# Fitting a minibinder to a bacterial RidA family protein

How does a small helical protein grip a surface where alanines and leucines lie among amides and charged side chains? That is the problem posed by this site on a bacterial RidA family protein. Covering nonpolar atoms is generally favorable, but any polar group that loses its water needs a new partner.

The target sequence is: MPHDALATSSAQPAASSAPQLHHLQPAGLYDATPNGYTHVVTVHGPAQWAFVSGQGGENQAGDLPDSFAAQAQQALSNLKLALQAAGADMGQVVKLTLLIVDHSEARFNDWQAAVRLHWSDGAPGDGAPSNTLPRFPACTLIPVPRLALPGMLIEVDAVAALPAHAQPARPPLWV

The starting binder, 63 residues long, is: SYIDKFEYERKNYPDNLGAFLNAILAKAEQEDDDDLADLARELAEANDDDDDDEIERLVREYR

Here is the predicted structure of the unmutated complex.
Amino acid sequence: MPHDALATSSAQPAASSAPQLHHLQPAGLYDATPNGYTHVVTVHGPAQWAFVSGQGGENQAGDLPDSFAAQAQQALSNLKLALQAAGADMGQVVKLTLLIVDHSEARFNDWQAAVRLHWSDGAPGDGAPSNTLPRFPACTLIPVPRLALPGMLIEVDAVAALPAHAQPARPPLWV
Amino acid sequence: SYIDKFEYERKNYPDNLGAFLNAILAKAEQEDDDDLADLARELAEANDDDDDDEIERLVREYR
């Protein structure tokens, strides 16, 4: 009977078929965690894959905030909404590609802060052990001369791995 | 909470704390959370002044 002893588990049953993500910071490379990314993320087991188009800092009305920090925050909020439409969450993101206009150390620092704010689920106070570091996606940062719209300073896309049987969230009415 | 995230950032990434407070401020404004936005501004000012006593006071009073 397929519902026997395995059905008594209330947490994360093996039957969910969630892919296992391993976040690797190889000893031969510098530690990328303080910079808000992981050198290698491997995905193991059956998965569905979501490919999210680049998200800019525009809100639903299409307005762009003036500052890079505000655009970075809005871009990650938009990425989260796009992932949720596919039934994914930020923790299932394997790889980010980040496009930045007029890259600088200040903009890199603003990006790192936004990443740590959005990928802080493994931080202390959420039930994780003390000193557990967040598991950041792999990331490539690409400086670019400009993006599609005037005033766009940042664009971020993502690849996420979901349980093989995940179903997309229902879209909002009137979409 | 955002205070817990701030304390973690302050301990582990102190050199980027200003940018992290700007990220909290941007999020607070997006959520129309005036109390958090005011706190983020006050913490950013105290951080710019290297005023650890003021930071600890602000965290204690917000909790």

All structures and outcomes here are predictions from a model, and none has been checked by experiment. Each design makes one or two swaps in the working design, the best binder so far, and is compared with it.

## Y13D

The binder's Y13, in a loop, rests against target P34 and R116. What happens with aspartate in its place?

The modelled interface deteriorates, so Y13 stays. D13 only grazes R116, while binder N16 and K5 lose their hydrogen bonds to the target backbone. Despite its complementary charge, aspartate is probably too short to lie along the arginine.

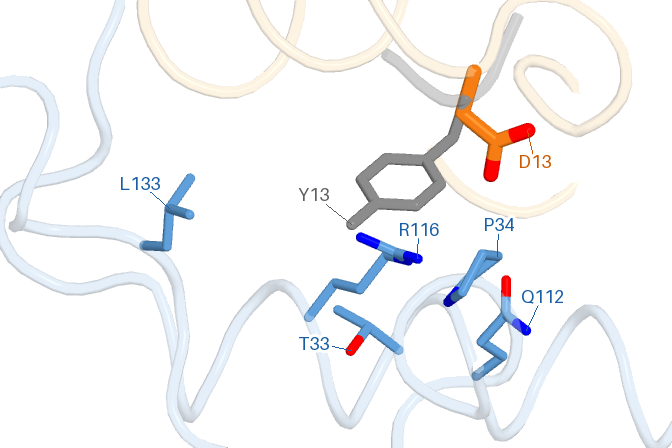
Y13D near target P34, Q112 and R116, with the old side chain gray, the new one orange and target residues blue. In every panel, a dashed line is a polar contact in that particular model; the discussion ignores those that don't recur across predictions.

## N12K and K27A

Binder N12, in helix 1, has no steady partner, and K27, in helix 2, just brushes target Q73, S77, L117 and H118. What comes of adding one lysine and removing the other?

The modelled interface improves, and both swaps enter the working design. K12 forms a salt bridge with target D121, and A27 settles against Q73. Binder K5 and Y8 gain packing on a target loop, though K5 loses a hydrogen bond to target S120. The charge pair, the smaller side chain or both could be responsible.

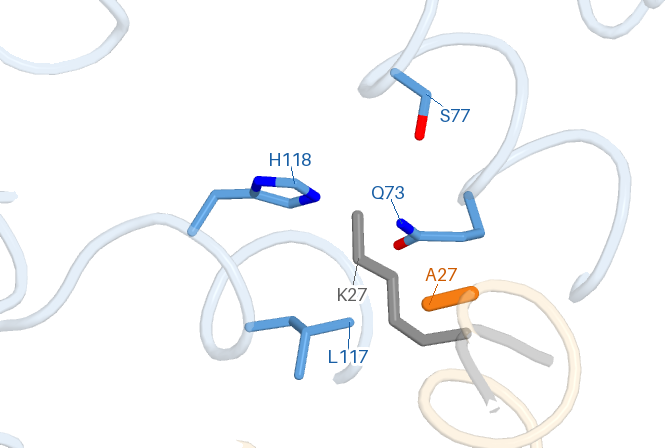
K27A beside target Q73, S77, L117 and H118.

## A23L and I24E

In binder helix 2, A23 sits against target A113 and L117, while I24 scarcely reaches L117. How do leucine and glutamate fare here?

The modelled interface deteriorates sharply, and the pair is dropped. The binder can no longer be placed with confidence, so there are no contacts to show whether leucine's shape or glutamate's charge is at fault.

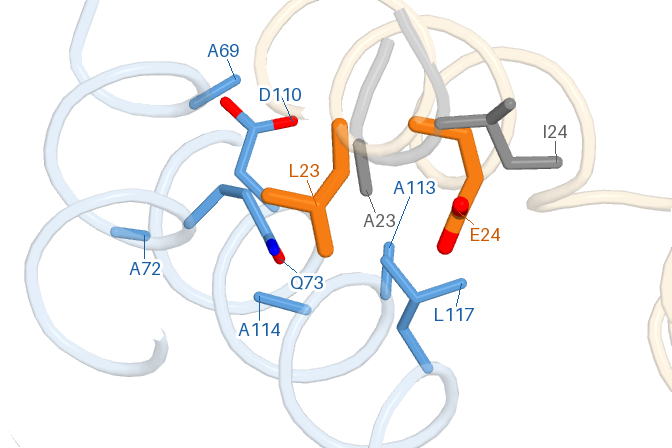
A23L and I24E laid onto the earlier design's pose, near target A69, Q73, A113 and L117.

## A26T

Binder A26, also in helix 2, touches target Q73. Does threonine make a difference?

It does: the modelled interface deteriorates, and alanine is kept. T26 still meets Q73, and the only contact lost is a distant one between binder Y8 and target P129. The contacts offer no clear explanation.

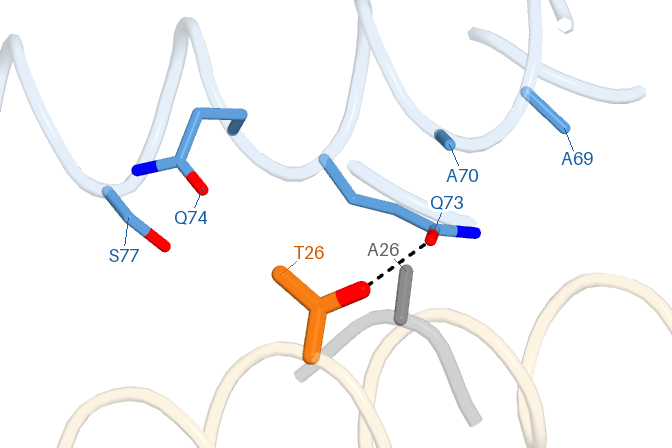
A26T with target A70, Q73, Q74 and S77.

## N16D and A23W

The binder's loop residue N16 lies against target N109 and hydrogen-bonds to its backbone, while A23 meets target A113 and L117. What if they become aspartate and tryptophan?

A severe deterioration of the modelled interface follows, and neither swap is kept. No reliable pose emerges. Tryptophan may be too bulky, and aspartate lacks asparagine's hydrogen bond donor, but the two effects cannot be separated.

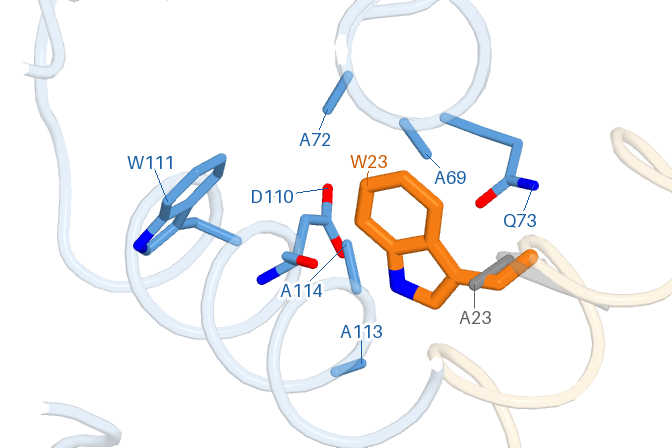
A23W among target A69, Q73, D110, A113 and A114.

## K5Y and A27L

Binder K5, in helix 1, hydrogen-bonds to the backbone of target L117 and touches L133, while binder A27 contacts target Q73. What do tyrosine and leucine bring?

The modelled interface deteriorates, leaving the working design as it is. Y5 bonds to the backbone of target R116 and lies against R116, P129 and L133, and L27 adds contact with L117. However, binder Y2 loses L117 and binder F20 loses R116, so the larger side chains may be displacing existing packing.

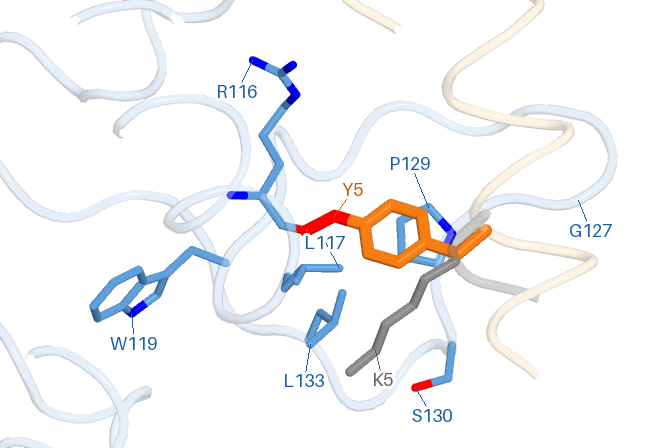
K5Y near target R116, L117, P129 and L133.

## A23I

The methyl group of binder A23 touches target A113 and L117. How does isoleucine compare?

With this swap the modelled interface improves, and I23 is carried forward. It keeps both contacts and adds target A69, Q73 and A114. Its branched hydrocarbon appears to fill a largely nonpolar space between two target helices that alanine leaves partly empty.

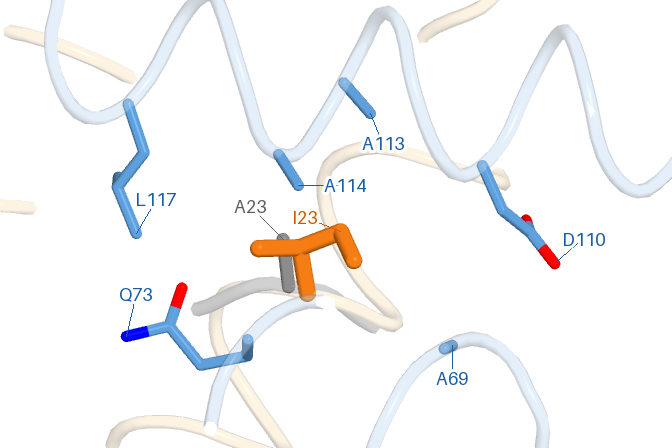
A23I among target A69, Q73, A113, A114 and L117.

## K5L and A44M

Binder K5 still bonds to the target's L117 backbone and touches L133, whereas A44, in binder helix 3, makes no lasting contact. What follows from leucine and methionine?

The modelled interface is essentially unchanged, and the swaps are not adopted. L5 rests on L117 and L133, and M44 finds no steady partner. Nonpolar packing may make up for the lost hydrogen bond.

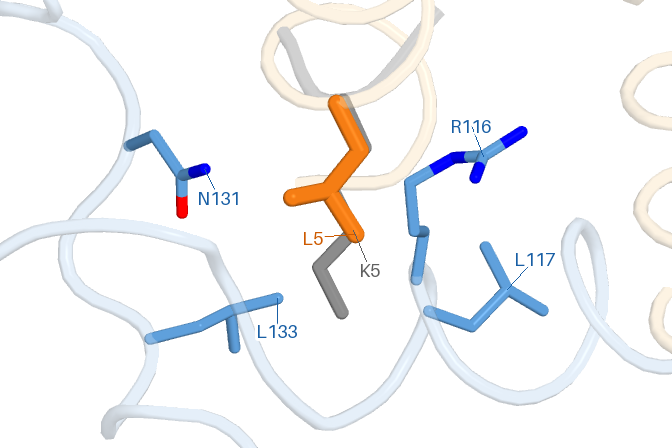
K5L beside target R116, L117 and L133.

## Y13P

In the working design, Y13 leans on target R116. What does proline do in this loop?

The modelled interface deteriorates greatly, so tyrosine remains. P13 has no steady contact, binder N16 loses its bond to target N109, and binder K12 comes close to the like charge of R116. Proline's rigid backbone probably reshapes the loop.

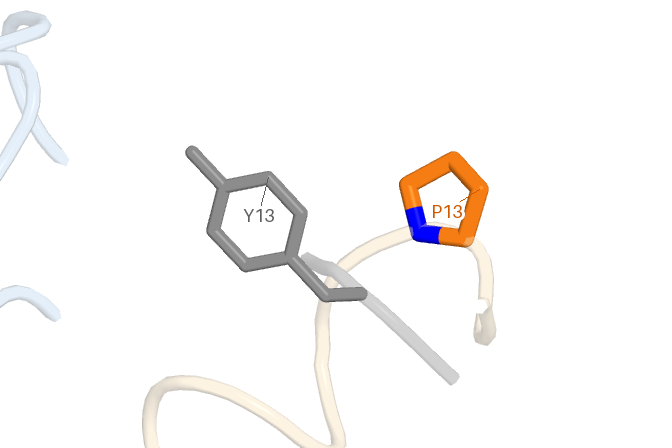
Y13P with the old binder laid onto the new pose and no target residue close enough to draw.

## Y2F and K12G

In binder helix 1, Y2 touches target L117, and K12 now pairs with both target D121 and D126. How does the design respond to phenylalanine and glycine?

Its modelled interface deteriorates, and both swaps are discarded. Neither new residue holds a contact, and binder K5 and Y8 lose packing on the target loop. The missing salt bridges are a plausible cause, though glycine's flexibility or the swap at position 2 could contribute.

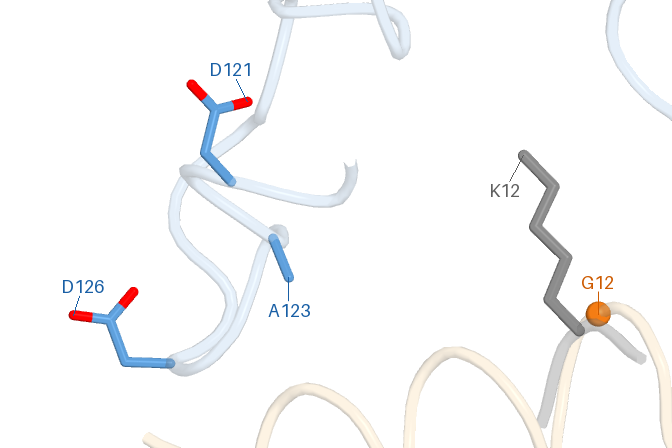
K12G near target D121, A123 and D126.

## N16W and Q30N

Binder N16 bonds to the target's N109 backbone, and Q30, in binder helix 2, touches target Q74 and hydrogen-bonds to S77. What happens when the first grows and the second shrinks?

The modelled interface deteriorates markedly, and the pair is set aside. W16 lies on target P34 and R116 instead of N109, while N30 hardly reaches its former partners. Losing hydrogen bonds at both ends of helix 2 likely matters, but neither swap can be singled out.

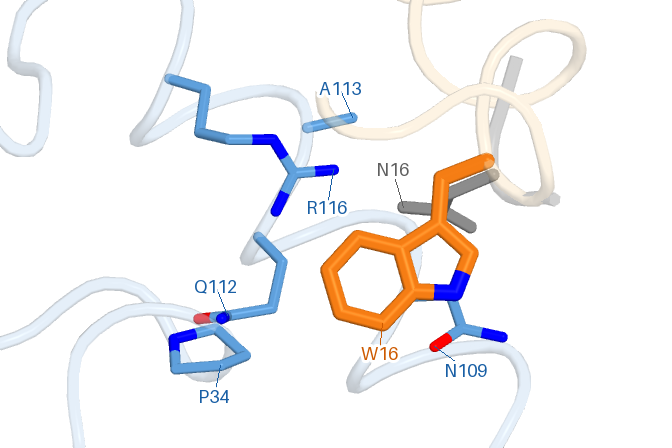
N16W with target P34, N109 and R116.

## I23R

Binder I23 nestles among target A69, Q73, A113, A114 and L117. How does arginine fare, with target D110 nearby?

The modelled interface deteriorates drastically, so I23 stays. The model finds no trustworthy pose, presumably because a long, charged side chain is costly to bury in this mostly nonpolar patch.

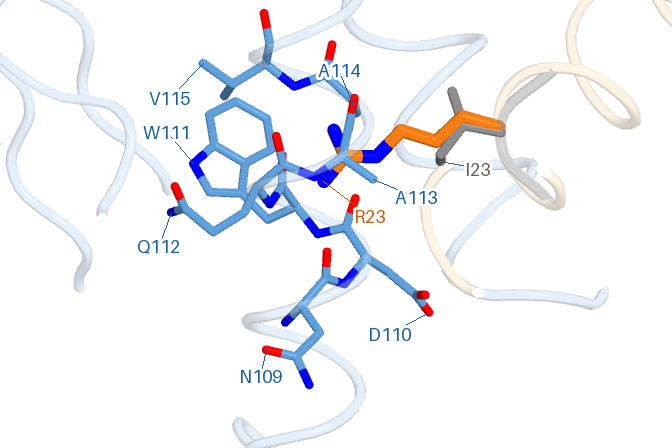
I23R laid onto the earlier design's pose, near target D110, A113 and A114.

## E9Q and Y13Q

Binder E9, in helix 1, and Y13 both lie against target R116, with E9 also forming a salt bridge to it. What if both become glutamine?

The modelled interface holds about level, and the working design stands. Q9 keeps the packing without the salt bridge. Q13 also rests on R116, and hydrogen-bonds to it, to target Q112 and to the backbone of target P34. These bonds may offset the lost charge pair.

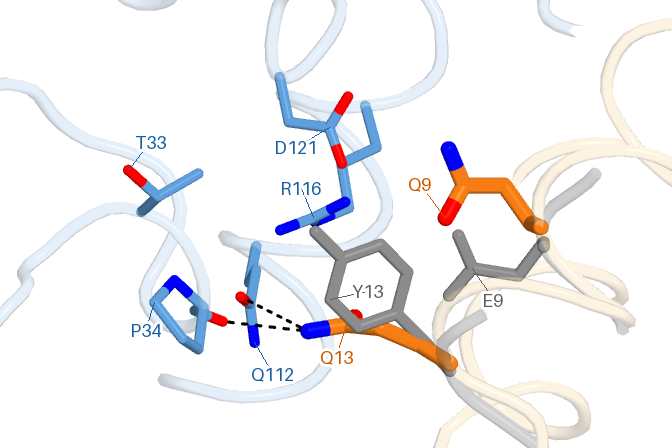
Y13Q and E9Q near target P34, Q112 and R116.

## N16I

Binder N16 offers target N109 both packing and a backbone hydrogen bond. What is the effect of isoleucine?

Here the modelled interface deteriorates, and asparagine is retained. I16 touches N109, but its side chain cannot form the bond. Binder I23 and Q30 also lose contact with target Q73 and Q74, respectively, suggesting that the bond helps seat helix 2.

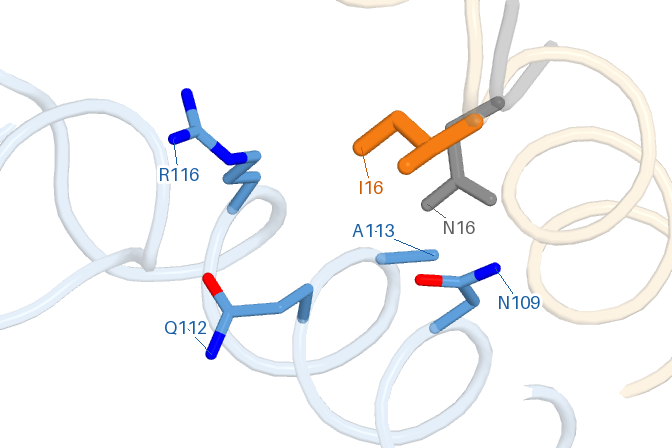
N16I beside target N109, Q112 and A113.

## A19G and I23A

In binder helix 2, A19 skims target N109, D110 and A113, while I23 spans the patch from target A69 to L117. What does trimming both do?

The modelled interface deteriorates steeply, and neither swap survives. G19 makes only glancing contact, A23 reaches just A113 and L117, and binder K5 loses its contacts with target L117 and L133. Undoing A23I probably explains part of the loss, and glycine may also loosen the helix.

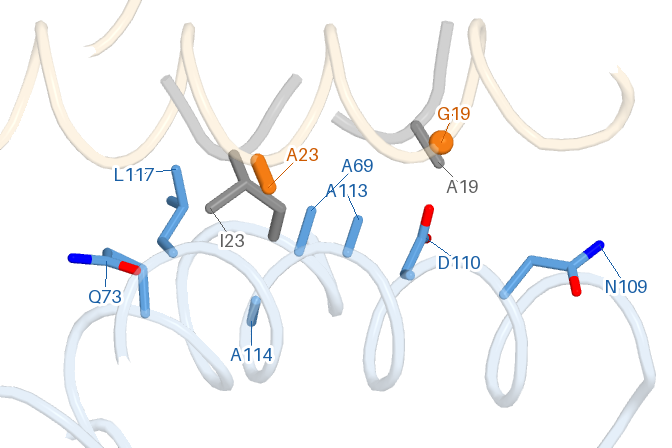
I23A and A19G with target A69, Q73, N109, A113 and L117.

## E9K

Binder E9 lies against target R116 and pairs with its charge. What comes of a positive side chain here?

The modelled interface deteriorates, so E9 is kept. K9 forms salt bridges with target D121 and D126, bonds to the R116 backbone and touches R116 and L117. Yet the original salt bridge is gone, and binder Y2, K5 and Y8 each lose a packing contact. K9 may shift helix 1 toward aspartates that binder K12 already serves.

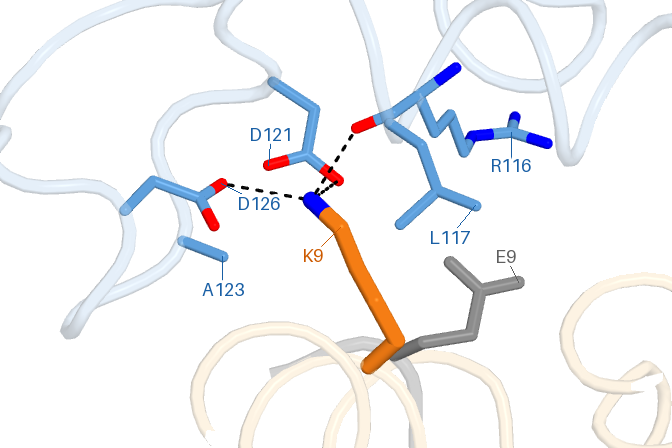
E9K near target R116, L117, D121 and D126.

## What does this target want from a binder?

The best design carries N12K, K27A and A23I. Its modelled interface is confidently predicted and greatly improved over the start.

Its sequence is: SYIDKFEYERKKYPDNLGAFLNIILAAAEQEDDDDLADLARELAEANDDDDDDEIERLVREYR

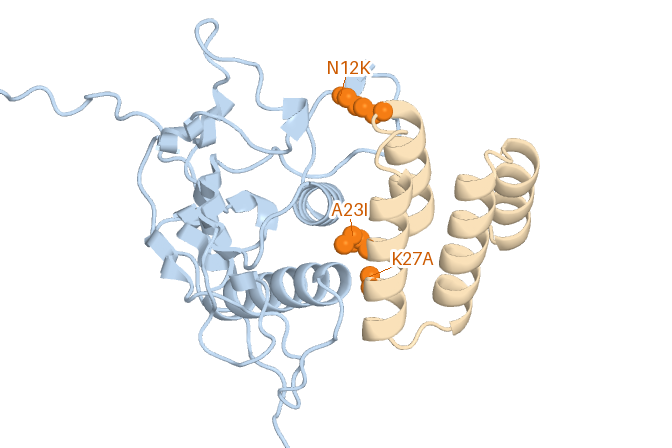
The final complex, with the target pale blue, the binder pale orange and the side chains changed by N12K, K27A and A23I as orange spheres.

The predictions favor a nonpolar center on binder helix 2, with isoleucine at 23 between the target's helices and F20 against target A113, R116 and L117. Alanines at 26 and 27 suit the approach to target Q73.

Around that center they favor polar side chains with suitable reach. Binder N16 bonds to the target's N109 backbone, Q30 to target S77, E9 pairs with target R116, and K12 with target D121 and D126. Binder Y2, K5 and Y8 cover target L117 and the following loop. Position 13 seems to need a side chain that reaches R116, whether tyrosine or, alongside E9Q, glutamine.

The predictions disfavor arginine at 23, proline or aspartate at 13, isoleucine at 16, threonine at 26 and lysine at 9. Designs with tryptophan at 16 or 23, or glycine at 12 or 19, also fare poorly, though each includes a second swap. Added contacts are no guarantee of a better modelled interface when they displace those already in place.